# Designing a Minibinder Against an Hpt Domain

Our target was an Hpt domain-containing protein from Gammaproteobacteria, and the sequence we used may be just one domain of it. The site lay on its helices, where nonpolar side chains sit among acidic and other polar ones.

Here is the target: MSQSVDTDNLEMLKEVIGDDLIEILQAYLDTTPAIMMKIQSSLNMGDAASVQLNAHTLKGSSANIGATLLPDLSAQLESLAKAGDLSTQAESIYSSIIQEDRNVSLFLKTYIQQF

And here is the starting binder, 67 residues long: DFEEFIYRNIRYAKLLFKIARKILDIYLELIPNDSDDEEEAEKLLERLLPALEFLIGLIEQFIDSNQ

Structure prediction before any mutation:
Amino acid sequence: MSQSVDTDNLEMLKEVIGDDLIEILQAYLDTTPAIMMKIQSSLNMGDAASVQLNAHTLKGSSANIGATLLPDLSAQLESLAKAGDLSTQAESIYSSIIQEDRNVSLFLKTYIQQF
Amino acid sequence: DFEEFIYRNIRYAKLLFKIARKILDIYLELIPNDSDDEEEAEKLLERLLPALEFLIGLIEQFIDSNQ
């Protein structure tokens, strides 16, 4: 599946809450870069608890806006961090999270412009 | 900054209430006096349940971000 965000879900929400959806999507875009930077710095420092916390946050926030792959990748990183495992596997999953964050962010920016 | 934290949370809570009110409006449309509206009621219900799940998810994220 190549769809990073469930578009049908967003369209249904737009029908229910209208332009308020913009504020929710913008809040996601505004807050996610800090979460990503924290995950990166925490991986660099070997701080598994911080990786776990921030991956958990990303899992929840990305799921709320209808992301498909990003919550799953975030859950995988959260699980590795919970086990104290910040090895090459955790770095590999984080590389995938970086790419998917770009995909989701670009989609949402374009989607907001179409209101 | 404690004041910015409070202000941000109040804005977000107002947004959640606004969304909850829109969902309630849909629910109230599901209580018609006319039984011939079964198909329309089903369509409204199909919108209501995902909207409720969305609202619950936003509330959970709000709670998680304030830990």

Every structure and outcome you will meet was computed, and none was measured at the bench. In each round, a script made one or more substitutions in the best design so far, which I will call the reference. The starting binder, our first reference, could not be placed on the target with confidence.

## The middle of helix 2 and its neighbors

When R47N was introduced into the reference, predicted binding to the target declined. The substitution traded a long, positive side chain on the binder's helix 2 for a short, neutral amide. Neither version had a trustworthy position on the target, so there were no contacts to explain the decline, and Arg47 stayed.

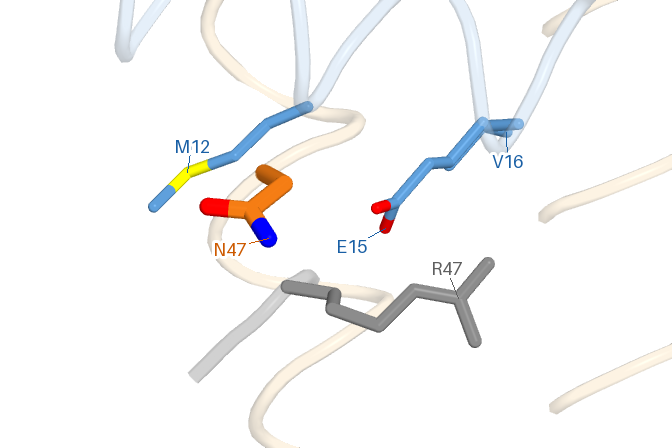
R47N near the target's Met12, Glu15 and Val16, with the old side chain in gray, the new one in orange and target residues in blue. In every panel, a dashed line is a polar contact in that particular model; the description keeps to bonds found in a majority of the models.

Round two, P50Q: a worse binder, by prediction. Proline inside a helix lacks the backbone NH that would continue the hydrogen bonding, so you might have expected glutamine to help helix 2. But the docking remained uncertain and offered no explanation. The reference kept its proline.

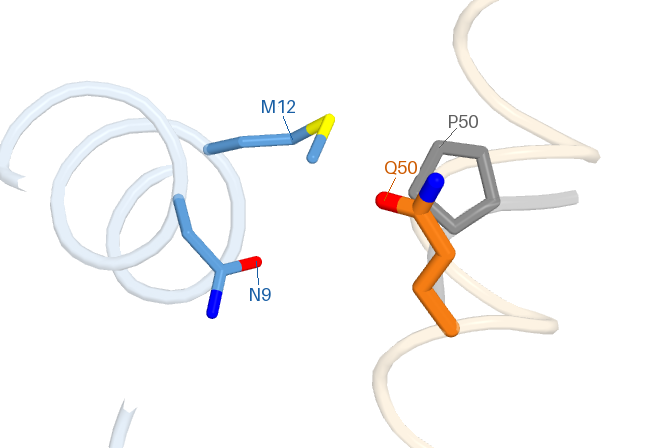
P50Q, shown with the target's Asn9 and Met12.

It seemed from the models that R47E/G57A/L58A was unfavorable to binding. All three sat on helix 2, where they reversed a charge, added a methyl group and trimmed a leucine. With no reliable complex before or after, we could not single out a cause, and none was kept.

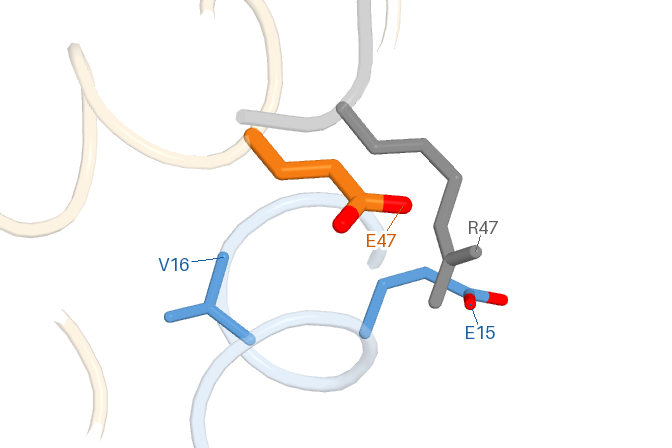
R47E, shown with the target's Glu15 and Val16.

Were the binder to take on K22W/I26V/R47V, the predicted result would be weaker binding. This set removed a positive charge from each helix, put a bulky ring on helix 1 and shortened a nearby isoleucine. The binder's placement was still unresolved, and the set was dropped.

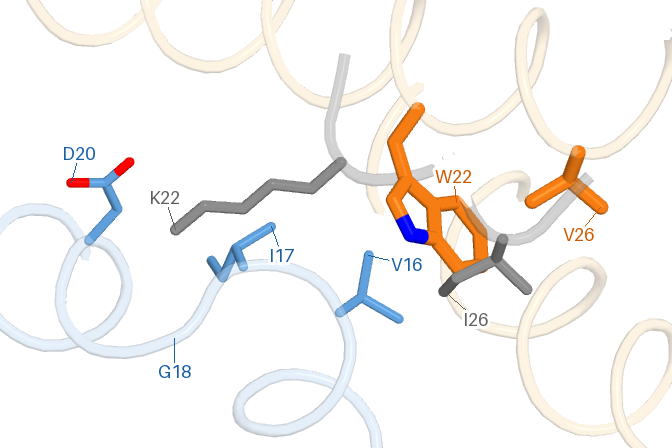
K22W and I26V, shown with the target's Val16, Ile17, Gly18 and Asp20.

When L15G/K22I/G57L went into the reference, computed binding declined. Helix 1 gave up a leucine for flexible glycine and a lysine for isoleucine, while helix 2 gained a leucine. Again there was no dependable geometry to interpret, so the starting sequence remained the reference.

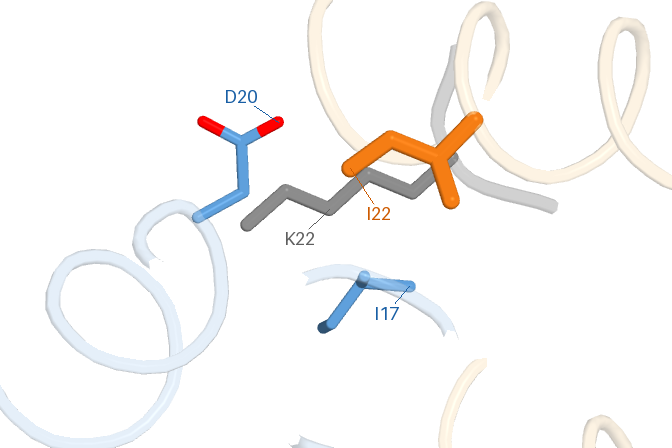
K22I, with the old binder laid onto the new pose, shown with the target's Ile17 and Asp20.

Round six, Y12Q/R47N/D64E: a better predicted binder. Now we had a complex we could read. On helix 2, Asn47 rested against the target's Met12, and Glu64 formed a hydrogen bond with the target's His56. Gln12, on helix 1, made no lasting contact.

Glutamate is one methylene longer than aspartate, which may have brought the histidine within reach. And remember that R47N alone had lost in round one, so the gain apparently needed at least one of its companions, though we could not tell which. All three entered the new reference.

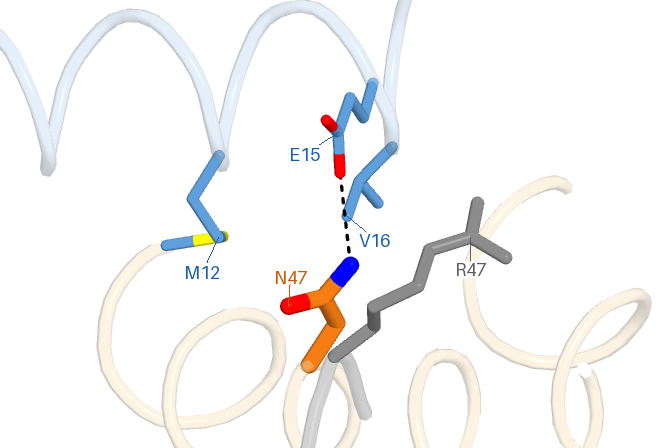
R47N, shown with the target's Met12, Glu15 and Val16.

## The acidic pair and the nonpolar patch

It seemed that K18R/L28D/E46K, placed in this reference, was favorable to predicted binding. On helix 1, the binder's Lys18 had formed a salt bridge with the target's Asp20. Arg18 kept it and also reached Glu23. Arginine spreads its charge over a broad guanidinium group, which suits neighboring carboxylates.

Positions 28 and 46 had no persistent contact before or after. That made the arginine the most visible explanation, but it was never tested alone, and all three were carried forward.

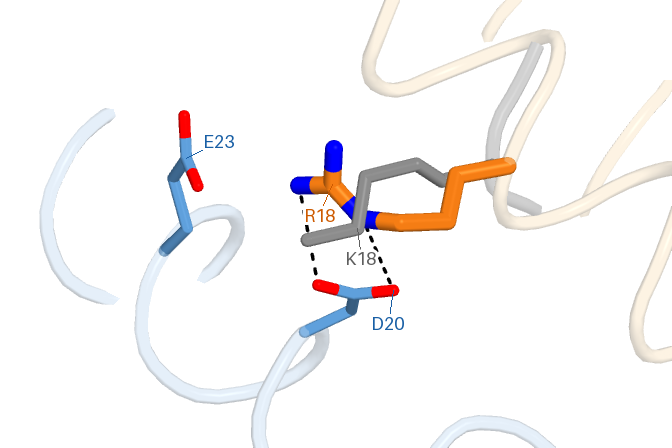
K18R, shown with the target's Asp20 and Glu23.

Were the binder to take on F54L, the result would be an improvement in modelled binding. Here a single substitution earned the credit. Phe54, on helix 2, had lain against the target's Leu13, Ile17 and Ile24. Leu54 kept Leu13, let go of the isoleucines and met Asn64.

The effects spread. The binder's Lys46 settled against the target's Met12, while its Leu15 and Ile19 lost touch with Ile24, and the backbone of its Gly57 lost a hydrogen bond to Asn64. So the design improved even while shedding contacts. My inference is that the smaller, more flexible leucine let the helices seat more comfortably than the rigid ring had. Leu54 joined the reference.

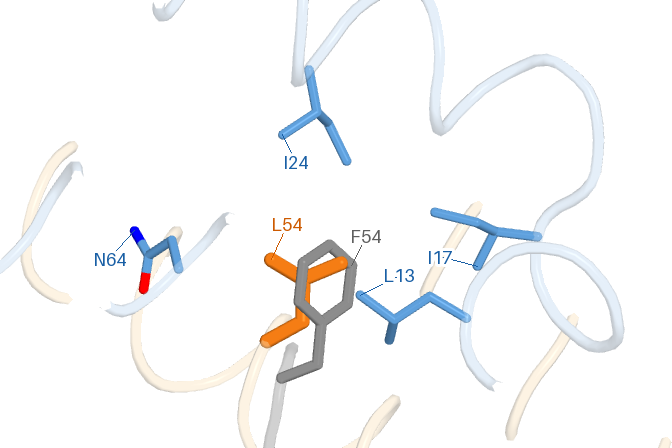
F54L, shown with the target's Leu13, Ile17, Ile24 and Asn64.

When L58I was introduced, predicted binding fell sharply. Leu58, a turn further along helix 2, had nestled against the target's Ile24, whereas Ile58 only grazed Ile24 and Asn64. The binder's Pro50 picked up the target's Leu13, and its Leu54 picked up Ile24, but these did not make up the loss.

Leucine and isoleucine have the same atoms, but isoleucine branches right next to the backbone. This spot probably needed leucine's shape, with the bulk held farther out. We kept Leu58.

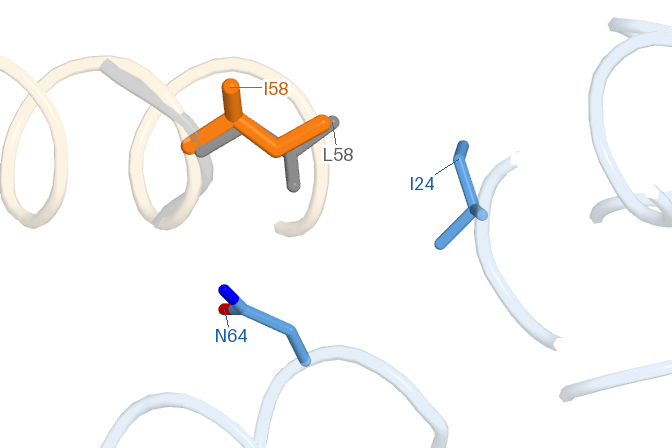
L58I, shown with the target's Ile24 and Asn64.

## The face of helix 1

Round ten, R11Q/I19M/I23V: a much worse binder in the prediction. The binder's Arg11 had formed a salt bridge with the target's Glu23, and neutral Gln11 held on to nothing. Met19 lay against the target's Ile17, just as Ile19 had, and Val23 brushed Val16 as lightly as Ile23 had. The lost charge pair was the likeliest cause, although the nonpolar swaps could have contributed. The reference was unchanged.

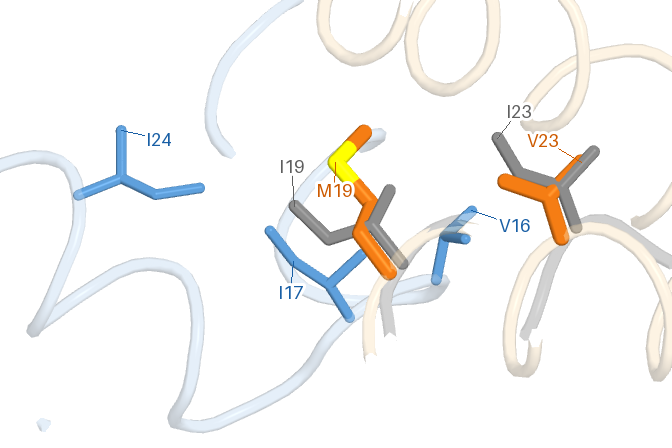
I19M and I23V, shown with the target's Val16, Ile17 and Ile24.

It seemed from the calculation that R18N/K22Q/A51V was strongly unfavorable to binding. The binder no longer found a convincing place on the target, so let us look at what it gave up. Arg18 had paired with the target's Asp20 and Glu23. Lys22 had laid its hydrocarbon stem on Val16 and Ile17, while its amino group bonded to the backbone of Ile17 and paired with Asp20.

Neutral amides cannot make those salt bridges. And across on helix 2, Ala51 already touched the target's Val16, so valine may have crowded it. Any of these could have mattered, and none was kept.

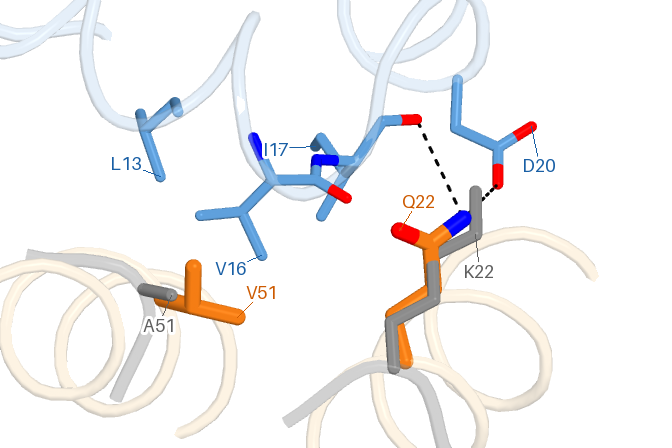
K22Q and A51V, shown with the target's Leu13, Val16, Ile17 and Asp20.

Were the binder to take on K14E, the expected result would be essentially no change in binding. This was a full charge reversal on helix 1, but neither side chain made steady contact with the target. Charge on this helix appeared to matter mainly where it had a partner. With nothing gained, Lys14 stayed.

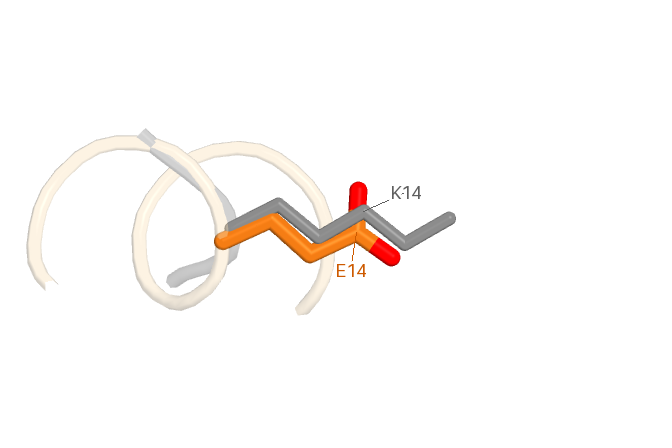
K14E, with no target residue close enough to be drawn.

## Around Met12 and the edges of the interface

When R18K/K46R/L54F was introduced, modelled binding dropped steeply, and the placement became unreliable. The reference had used Arg18 to span the target's Asp20 and Glu23, Lys46 to touch Met12, and Leu54 to meet Leu13 and Asn64.

Two of these substitutions undid changes from earlier gains. Yet Lys18 and Phe54 had coexisted in the readable complex of round six, so Arg46 or the altered surroundings may have shared the blame. The set was discarded.

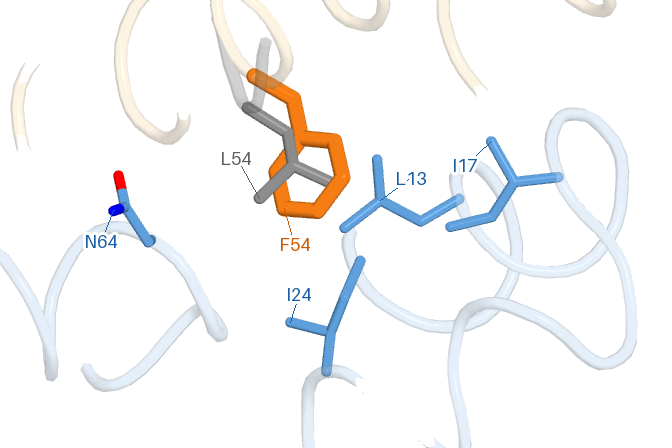
L54F, shown with the target's Leu13, Ile17, Ile24 and Asn64.

Round fourteen, A41K/P50A/S65E: a better binder, as computed. All three lay on helix 2, and only position 50 touched the target, with alanine resting on Met12 as proline had. The binder's Asn47 gained a hydrogen bond to the target's Glu15, while its Lys46 eased off Met12 and its Gln61 left Ser61.

Alanine may have made the helix more regular while staying small enough to fit. Recall that glutamine here had lost, albeit in the poorly placed starting binder, so removing proline was no guarantee. The contribution of alanine was not isolated, and all three went forward.

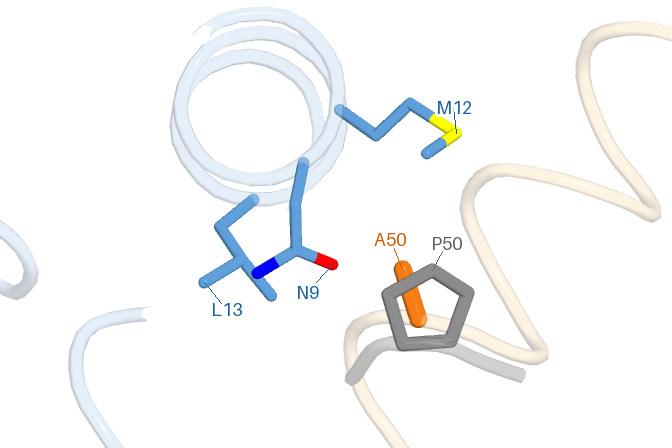
P50A, shown with the target's Asn9, Met12 and Leu13.

It seemed that D1S/Y7K/P32N was favorable to predicted binding. Position 1 lay in the loop at the binder's N-terminus and the others on helix 1, and none held a contact with the target before or after. Elsewhere, the binder's Leu15 returned to the target's Ile24, and the backbone of Gly57 regained its hydrogen bond to Asn64.

The effect was presumably indirect, perhaps through helix shape or a more positive charge facing an acidic target, but the contacts did not show how. This became the reference.

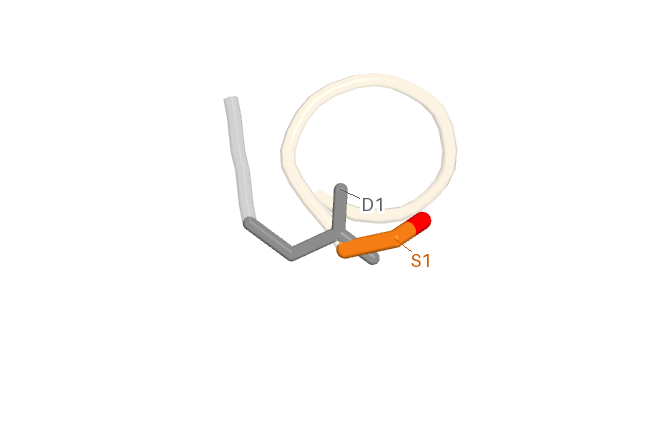
D1S, with no target residue close enough to be drawn.

Were the binder to take on R18M/K22L/K46I, the predicted result would be a severe loss of binding. Each substitution exchanged a positive side chain for a nonpolar one, and the complex could no longer be modelled with confidence. Lys46 had only skimmed the target's Met12, so I suspect the other two. Leucine might have imitated the stem of Lys22 against Val16 and Ile17, but it could not bond to the Ile17 backbone or pair with Asp20. Nor could methionine replace Arg18 at Asp20 and Glu23. The set was rejected.

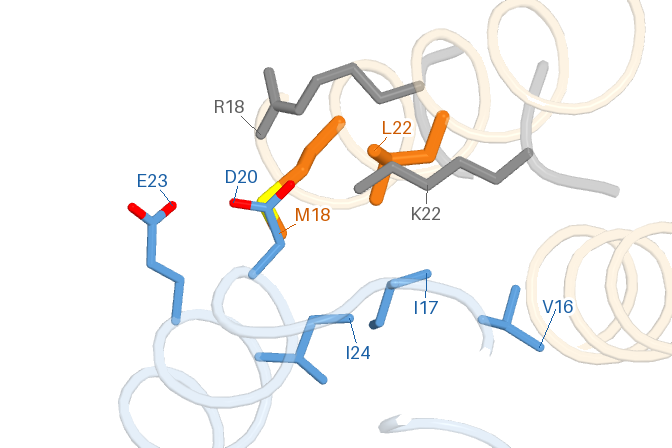
K22L and R18M, shown with the target's Val16, Ile17, Asp20, Glu23 and Ile24.

## The whole interface

The best design was the one from round fifteen, which combined the substitutions of rounds six, seven, eight, fourteen and fifteen. It was predicted to bind far better than the start, and its interface was modelled with confidence.

Here is its sequence: SFEEFIKRNIRQAKLLFRIARKILDIYDELINNDSDDEEEKEKLLKNLLAALELLIGLIEQFIEENQ

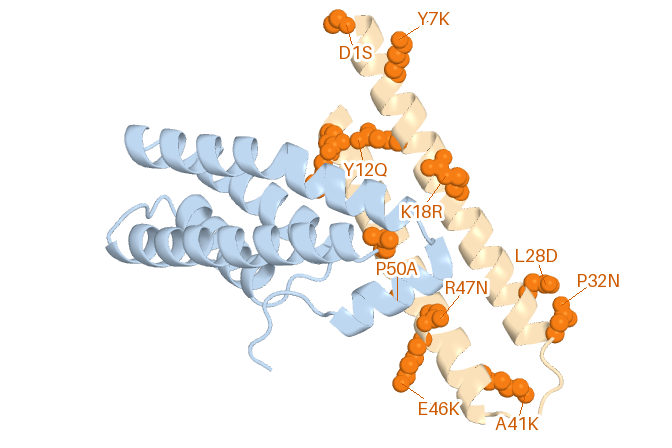
The whole final complex, with the target in pale blue, the binder in pale orange and the side chains that differ from the start as orange spheres.

So what did this target want? On the binder's helix 1, the predictions favored positive side chains: Arg11 facing the target's Glu23, Arg18 spanning Asp20 and Glu23, and Lys22 joining Asp20 to the nonpolar patch at Val16 and Ile17. Beside them, the binder's Leu15, Ile19 and Ile26 covered the target's Ile24, Ile17 and Val16, respectively.

On helix 2, the predictions favored small alanines at 50 and 51, against the target's Met12 and Val16, and leucines at 54 and 58, against Leu13 and Ile24. Polar groups finished the ends. The binder's Lys43 and Asn47 engaged the target's Glu15, its Gly57 backbone and Gln61 bonded to Asn64, and its Glu64 reached His56.

The clearest things to avoid, each tested alone, were phenylalanine at 54 and isoleucine at 58. The predictions also went heavily against neutralizing Arg11, Arg18 or Lys22, although those changes always came with others. What they favored was positive charge placed directly opposite the target's acids, around nonpolar side chains of well-matched shape.